The target is an HPr-rel-A system PqqD family protein from Ornithinimicrobium.

Target sequence: MSGAGDAKEQTSTWQRDPAWGVADRPEEGDHGGRVYVAPLDTGIIHVLAGPAAVVCRGALAGHDVDAIREVAARELDVERDDVDPAAVRELLDELVSMGLLRRG

Starting antibody Fv, with each chain numbered sequentially: VH: EVQLLESGGGLVQPGGSLRLSCAASGFLFVLHSMSWVRQAPGKGLEWVSTISASGRKTYDAESVKGRFTISRDNSKNTLYLQMNSLRAEDTAVYYCAKIESEERDGRLTYSLDPWGQGTLVTVSS VL: QSALTQPRSVSGSPGQSVTISCTGTRSNIGGDYSISWYQQHPGKAPKVIIYDASKRPSGVPDRFSGSKSGNTASLTISGLQAEDEADYYCSASNEKTVLFGGGTKVTVL

A model of the two together, with the target as the first chain:
């Protein structure tokens, strides 16, 4: 039953879990703005800023990692190579782990 | 240009402690995993520890597990290595290195690019 | 002891080719680990010259090439030049672990 063990490496897009609310404030703060997210049942607000905000915004727009990297590079005013794909996936995995995102 | 500048090395007695720092500039530090790699005088390279971009995941070589703690402060663009219970075999130049990754066919690949200049730690009575 | 086995030294004359082997196991080089090669001149920090088994970073001359077959990775330096005299380390890594070979000294005769 080998050969099927790489399921997490196959995720290409993400969606917001409907149990969470999102308020996007791209004009707030420094580069990347802020994204405010909260589970609707608890109301506890998490603030995403900078790179986390930009990656989250890209994922909510339905982008894959390559597209997230392109958008993040522009929004953060850095080169695409500075937006490391392993770091992008770590951020996305953490957003999935907290319940905000579902794997698409 | 990317720069990694290690500091905090020095002479310490066995059983002692030392904290190394690596000041990073020229790249988006918060979006890169980082590693410490050491090299004993006249010897080869030995991986010490890795920390993910967020700092939530850490991995240590078995030879240092429980004694060394990698950490990072993304607001200061600084990587740290807290070294406790130092032994003579910990004597080495300690390098800070930036992890580059690539995604290909759904797989991540990793390499260390660039490396800092290193800081010498000598553990001797 | 190094996790990956490299020859202690290799040598060649200017313009010739040298190849450095790096042998691991089915679980690392023969598996899903990322393979990279680092060049280190005396007194300097290492510098990556090959990543993902065969790719060159920008600025690395095309006379450096890498390959992998089974449990063995290889670095070939063609058109050997004096500045290629250095120590070379192979590496195999994943998210959790970085392995290094013992290093190979390349001498240009």
């Amino acid at each position: 039953m080998s050969g099927a063990g790489d399921a997490k490496e196959q995720t290409s897009t993400w969606q917001r879990d409907p149990a969470w609310g999102v308020a996007d404030r791209p004009e707030e703060g420094d580069h990347g703005g802020r994204v405010y997210v909260a589970p609707l049942d608890t109301g506890i607000i998490h603030v995403l800023a900078g790179p986390a905000a930009v990656v989250c915004r890209g994922a909510l727009a339905g982008h894959d990692v390559d597209a997230i990297r392109e958008v993040a590079a522009r929004e953060l005013d850095v080169e695409r190579d500075d937006v490391d794909p392993a770091a992008v996936r770590e951020l996305l995995d953490e957003l999935v782990s907290m319940g905000l995102l579902r794997r698409g | 240009e990317v720069q990694l500048l290690e500091s905090g090395g020095g002479l310490v007695q066995p059983g002692g402690s030392l904290r190394l720092s690596c000041a990073a500039s020229g790249f988006l530090f918060v979006l890169h995993s980082m590693s410490w790699v050491r090299q004993a005088p006249g010897k080869g390279l030995e991986w010490v520890s890795t920390i993910s971009a967020s700092g939530r995941k850490t991995y240590d070589a078995e030879s240092v597990k429980g004694r060394f703690t990698i950490s990072r402060d993304n607001s200061k663009n600084t990587l740290y290595l807290q070294m406790n219970s130092l032994r003579a075999e910990d004597t080495a130049v300690y390098y800070c290195a930036k992890i580059e990754s690539e995604e290909r066919d759904g797989r991540l690949t990793y390499s260390l690019d660039p490396w800092g200049q290193g800081t010498l730690v000598t553990v001797s009575s | 002891q190094s996790a990956l086995t490299q020859p202690r030294s290799v040598s060649g004359s200017p313009g010739q080719s040298v190849t450095i082997s790096c042998t691991g196991t089915r679980s690392n080089i023969g598996g899903d680990y990322s393979i990279s090669w680092y060049q280190q001149h005396p007194g300097k920090a290492p510098k990556v010259i090959i990543y993902d088994a065969s790719k060159r970073p920008s600025g690395v001359p095309d006379r450096f090439s890498g390959s992998k077959s089974g449990n063995t990775a290889s670095l070939t330096i063609s058109g050997l030049q004096a500045e290629d005299e250095a120590d070379y380390y192979c590496s195999a890594s994943n998210e959790k672990t970085v392995l290094f070979g013992g290093g190979t000294k390349v001498t240009v005769l």

All structures and outcomes described here are a model's predictions of the interface, and none comes from a laboratory measurement.

The first candidate carries the heavy-chain replacement A53L in CDR-H2, and predicted binding is reduced. The starting design, which serves as the baseline, has no reliable placement on the target, and the larger leucine does not give it one. There are therefore no dependable contacts to explain the difference, and Ala53 stays.

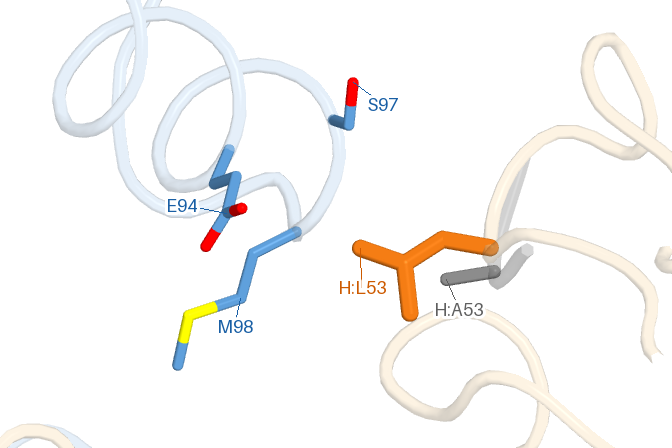
Heavy-chain A53L is shown near target Glu94, Ser97 and Met98, with the old binder laid onto the new pose and, as in all close-ups, the old side chain gray, the new one orange and target residues blue. Here and below, any dashes link polar atoms that lie close in one sampled model; the text follows the consensus of the predictions, so the two can differ.

With heavy-chain S52P, also in CDR-H2, the modelled interaction gets weaker. Proline removes a hydroxyl and restricts the backbone, either of which could matter in a binding loop. Both designs are too uncertainly placed to reveal the cause, and Ser52 is retained.

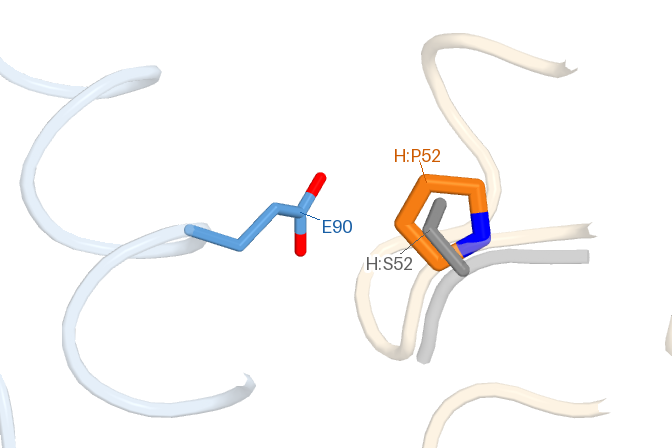
Heavy-chain S52P is shown with target Glu90.

Heavy-chain L31H, in CDR-H1, comes out behind in the prediction. It exchanges an aliphatic side chain for a polar ring. The binding mode remains unresolved, so the loss cannot be traced to a particular contact, and the baseline keeps Leu31.

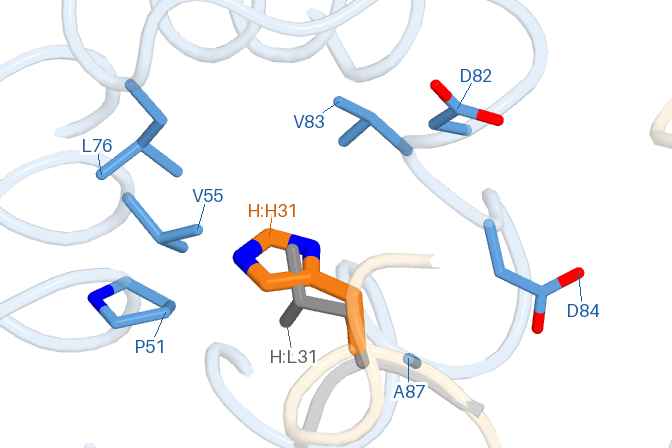
Heavy-chain L31H is shown with target Pro51, Val55, Leu76, Asp82, Val83, Asp84 and Ala87.

In CDR-H3, heavy-chain L108F is predicted to diminish binding. Phenylalanine preserves the hydrophobic character but is larger and more rigid than leucine. The model again settles on no trustworthy arrangement, which leaves the result unexplained and the baseline as it was.

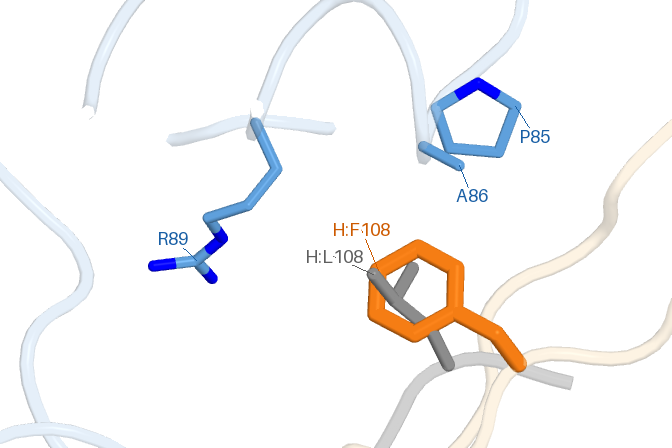
Heavy-chain L108F is shown with target Pro85, Ala86 and Arg89.

The next candidate has heavy-chain S54T in CDR-H2, and predicted binding is improved. The antibody now takes up a defined position, in which Thr54 hydrogen-bonds to target Glu90 and rests against that helical residue. Threonine keeps the hydroxyl of serine and adds a methyl group. The branched side chain may hold the hydroxyl in a useful orientation while adding a little contact surface. S54T enters the baseline.

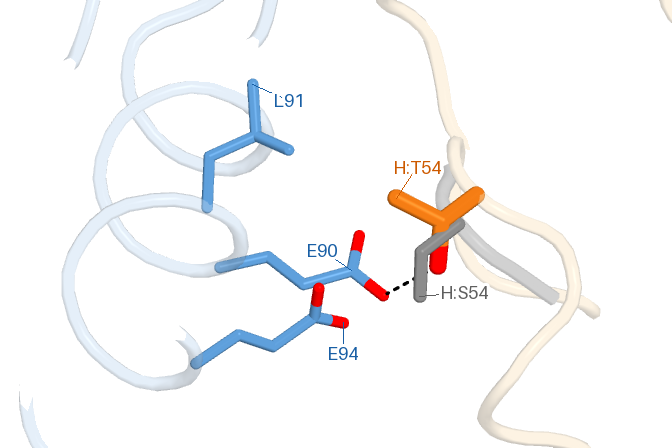
Heavy-chain S54T is shown with target Glu90, Leu91 and Glu94.

Changing the same position again, with heavy-chain T54F, makes the modelled interaction weaker. Phe54 lies against target Ala87, Glu90 and Leu91 and has a backbone hydrogen bond to Glu90, while heavy-chain Glu103 gains contact with target Pro85. The ring, however, cannot supply the side-chain hydrogen bond that threonine makes. The wider nonpolar contact apparently fails to compensate for that loss beside an acidic residue, and Thr54 stays.

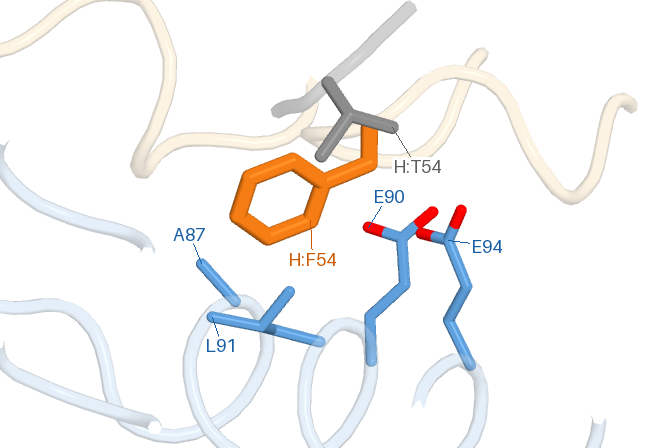
Heavy-chain T54F is shown with target Ala87, Glu90, Leu91 and Glu94.

Heavy-chain S101E, in CDR-H3, falls far behind in the prediction. In the baseline, Ser101 hydrogen-bonds to target Asp84 through both its backbone and its side chain, and also bonds to the backbone of target Ala86. This is where a target loop runs into a helix. With glutamate, the complex can no longer be placed reliably. A longer, negatively charged side chain probably fits poorly in this close network and is repelled by Asp84, so Ser101 is kept.

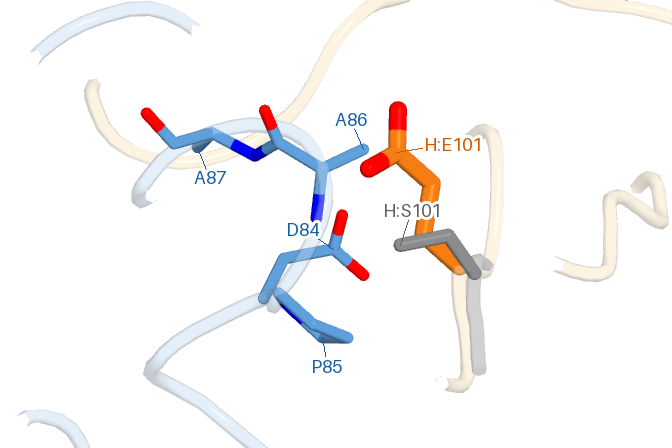
Heavy-chain S101E is shown with target Asp84, Pro85, Ala86 and Ala87, with the variant laid onto the earlier design's pose.

A candidate combining heavy-chain S52N and S101F is predicted to diminish binding greatly. Ser52 hydrogen-bonds to target Glu90 in the baseline and Ser101 engages target Asp84 and Ala86, whereas the double variant has no well-defined binding mode. Each replacement removes a small hydroxyl side chain from a polar contact. Their separate effects cannot be distinguished, and neither is carried forward.

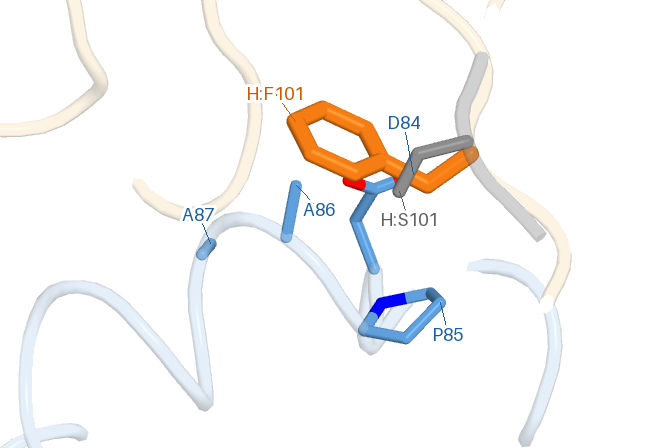
Heavy-chain S101F is shown with target Asp84, Pro85, Ala86 and Ala87, with the variant laid onto the earlier design's pose.

With heavy-chain E102R in CDR-H3, predicted binding is sharply reduced. Glu102 only grazes target Pro85, yet the arginine variant loses its defined placement altogether. So slight a contact does not explain so large an effect. Reversing the charge or lengthening the side chain may disturb the loop beside Ser101. The baseline retains Glu102.

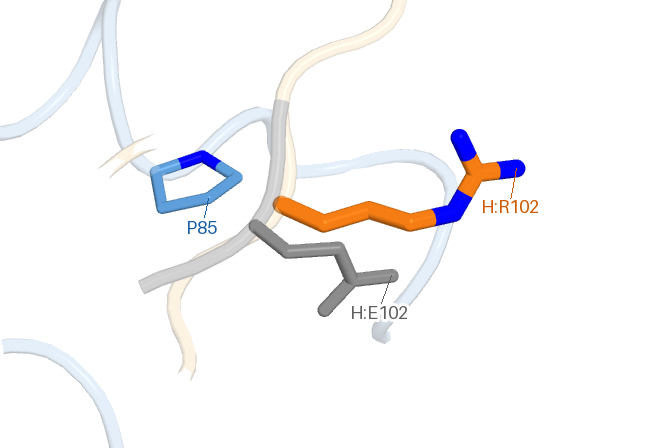
Heavy-chain E102R is shown with target Pro85.

Heavy-chain E102F makes the modelled interaction much weaker as well. The marginal contact with target Pro85 again gives way to an uncertain complex. Because phenylalanine is neutral, an added positive charge cannot account for both results at this position. Loss of the acidic group or an increase in bulk would fit both, and Glu102 stays.

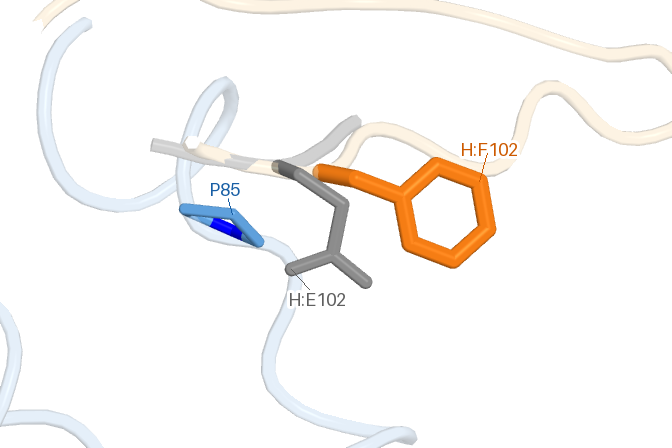
Heavy-chain E102F is shown with target Pro85.

The CDR-H3 replacement L108Y in the heavy chain comes out far behind in the prediction. Leu108 sits against target Pro85 and Ala86, a small nonpolar patch at the start of the helix, and with tyrosine the model finds no dependable arrangement. Together with the earlier phenylalanine result, this suggests that the patch suits a flexible aliphatic side chain better than an aromatic ring. Leucine is retained.

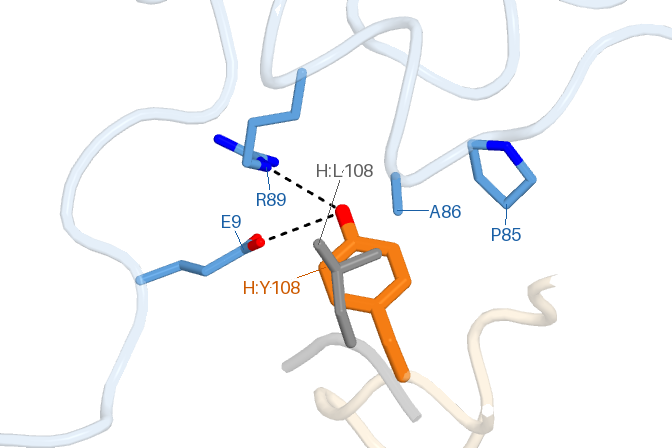
Heavy-chain L108Y is shown with target Glu9, Pro85, Ala86 and Arg89.

Heavy-chain V30E, in CDR-H1, is predicted to boost binding greatly. Both valine and glutamate lie against target Pro51, and no new hydrogen bond or salt bridge appears at this position, so the contacts do not explain the gain. One possibility is that the methylene groups of glutamate maintain the proline contact while its carboxylate faces solvent. V30E joins S54T in the baseline.

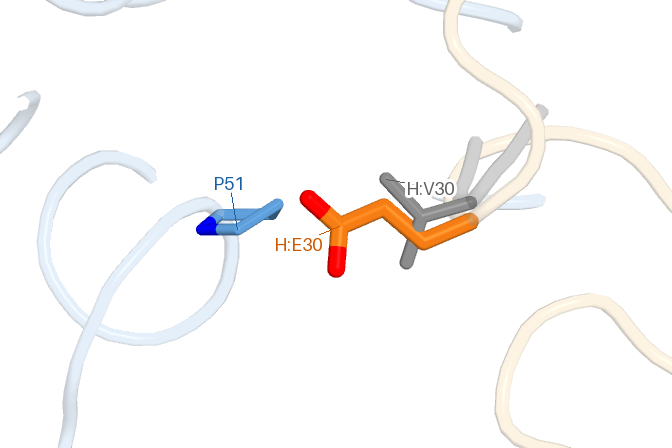
Heavy-chain V30E is shown with target Pro51.

For heavy-chain E103L, in CDR-H3, predicted binding is reduced. Glu103 lies along target Arg89 and forms a salt bridge with it. Leucine gives up that interaction and touches target Val65 and Pro85 instead. These nonpolar contacts seem to be worth less than the charge pair, and the baseline keeps Glu103.

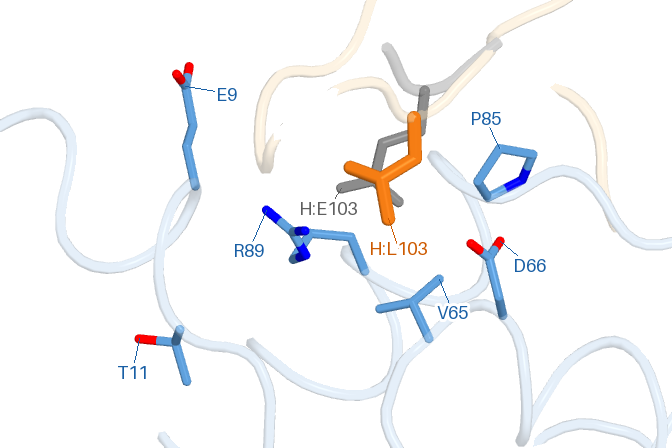
Heavy-chain E103L is shown with target Glu9, Thr11, Val65, Asp66, Pro85 and Arg89.

Heavy-chain R56N, in CDR-H2, leaves predicted binding essentially unchanged. Arg56 rests against target Glu94 and makes a salt bridge with it. Asparagine substitutes a hydrogen bond to the same residue, and heavy-chain Thr54 gains contact with Glu94 too. A neutral hydrogen-bond donor thus appears able to stand in for the positive charge here. With no clear advantage to the replacement, Arg56 stays.

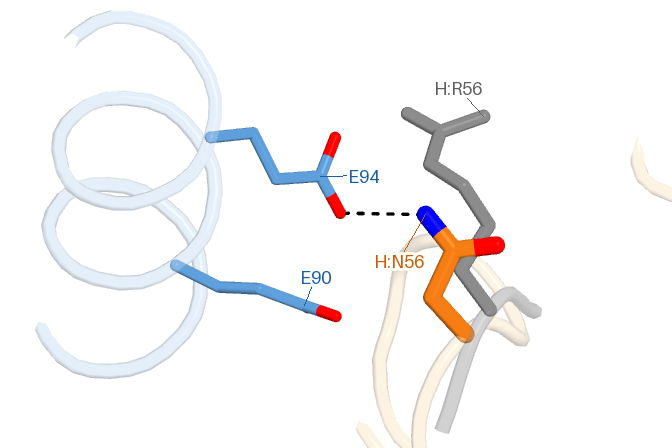
Heavy-chain R56N is shown with target Glu90 and Glu94.

The candidate with heavy-chain E102D comes out about level with the baseline in the prediction. Aspartate keeps the faint contact with target Pro85 and also brushes target Arg69. Unlike arginine and phenylalanine, it preserves the negative charge and adds no bulk, which may be why it is tolerated. The replacement is not adopted.

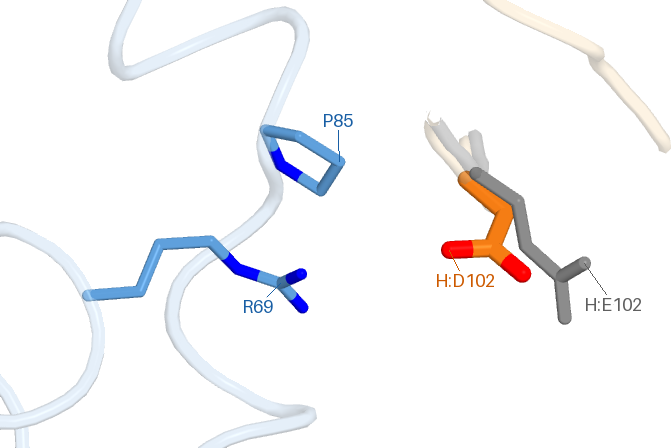
Heavy-chain E102D is shown with target Arg69 and Pro85.

Pairing heavy-chain E100P in CDR-H3 with light-chain P57A in CDR-L2 makes the modelled interaction stronger. Heavy-chain Glu100 places its negative charge close to target Asp84, whereas proline is neutral and only lightly touches that residue. Light-chain position 57 has no persistent target contact with either side chain. Relief of charge repulsion is a plausible explanation, perhaps helped by a stiffer CDR-H3, but neither replacement is tested alone and the gain belongs to the pair. Both enter the baseline.

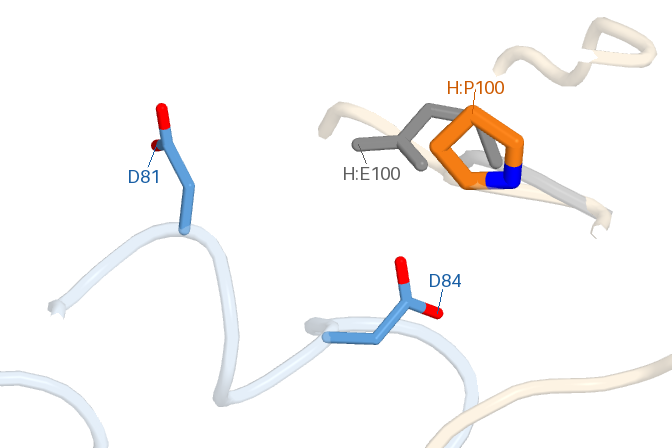
Heavy-chain E100P is shown with target Asp81 and Asp84.

When heavy-chain E103L is combined with light-chain A53V in CDR-L2, predicted binding is greatly reduced. In this baseline, heavy-chain Glu103 contacts target Pro85 and Arg89 and forms the salt bridge to Arg89, while light-chain Ala53 has no lasting contact with the target. The variant cannot be positioned reliably. Loss of the salt bridge probably contributes, as E103L alone is unfavorable in an earlier baseline. The larger drop here could reflect A53V or the changed background, and neither replacement is kept.

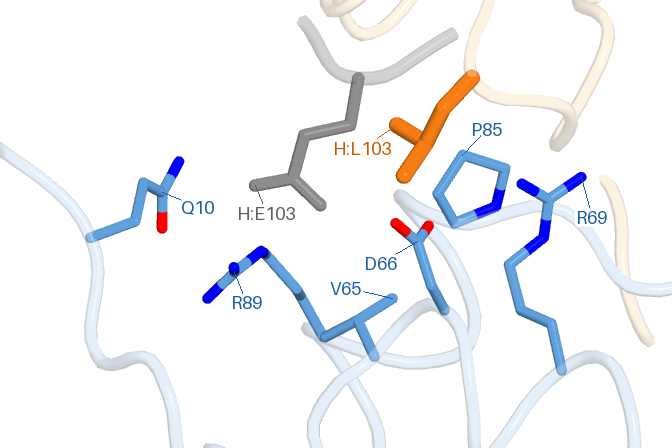
Heavy-chain E103L is shown with target Gln10, Val65, Asp66, Arg69, Pro85 and Arg89, with the variant laid onto the earlier design's pose.

The best design overall carries heavy-chain V30E, S54T and E100P together with light-chain P57A. It comes out far ahead of the starting design in the prediction, and its interface is modelled with confidence.

Final sequence: VH: EVQLLESGGGLVQPGGSLRLSCAASGFLFELHSMSWVRQAPGKGLEWVSTISATGRKTYDAESVKGRFTISRDNSKNTLYLQMNSLRAEDTAVYYCAKIPSEERDGRLTYSLDPWGQGTLVTVSS VL: QSALTQPRSVSGSPGQSVTISCTGTRSNIGGDYSISWYQQHPGKAPKVIIYDASKRASGVPDRFSGSKSGNTASLTISGLQAEDEADYYCSASNEKTVLFGGGTKVTVL

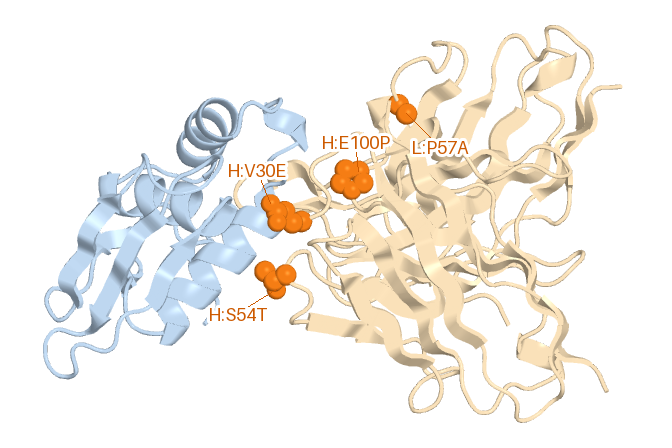
The whole final complex is shown with the target pale blue, the binder pale orange and the side chains that differ from the start as orange spheres.

The predictions favor a binder that uses its heavy-chain loops to cover target Asp84 and the helix running on through Glu94. In CDR-H3, they favor a small hydroxyl side chain, Ser101, for hydrogen bonds to target Asp84 and the Ala86 backbone. They also favor an acidic Glu103 opposite target Arg89 and an aliphatic Leu108 on target Pro85 and Ala86. Heavy-chain position 102 accepts either glutamate or aspartate. A neutral proline at heavy-chain position 100 appears to suit the neighborhood of Asp84, although that evidence comes from a paired change.

In CDR-H2, the modelled interface relies on heavy-chain Ser52 and Thr54 for hydrogen bonds to target Glu90, supported by the backbone of Ala53 and by contact from Lys57. Ala53 also sits against target Ala87, and Thr54 hydrogen-bonds to target Glu94, which is served about equally well by arginine or asparagine at heavy-chain position 56. In CDR-H1, glutamate is strongly preferred to valine at position 30, beside target Pro51. Heavy-chain Leu31 covers target Pro51, Val83 and Ala87, while heavy-chain Leu28 contacts target Val78 and Asp82, and heavy-chain His32 contacts target Asp82 and Asp84.

The predictions argue against aromatic rings at heavy-chain positions 54, 102 and 108, arginine at 102, and glutamate at 101 beside target Asp84. They also disfavor trading the hydrogen bond to target Glu90 or the salt bridge to target Arg89 for additional hydrophobic contact.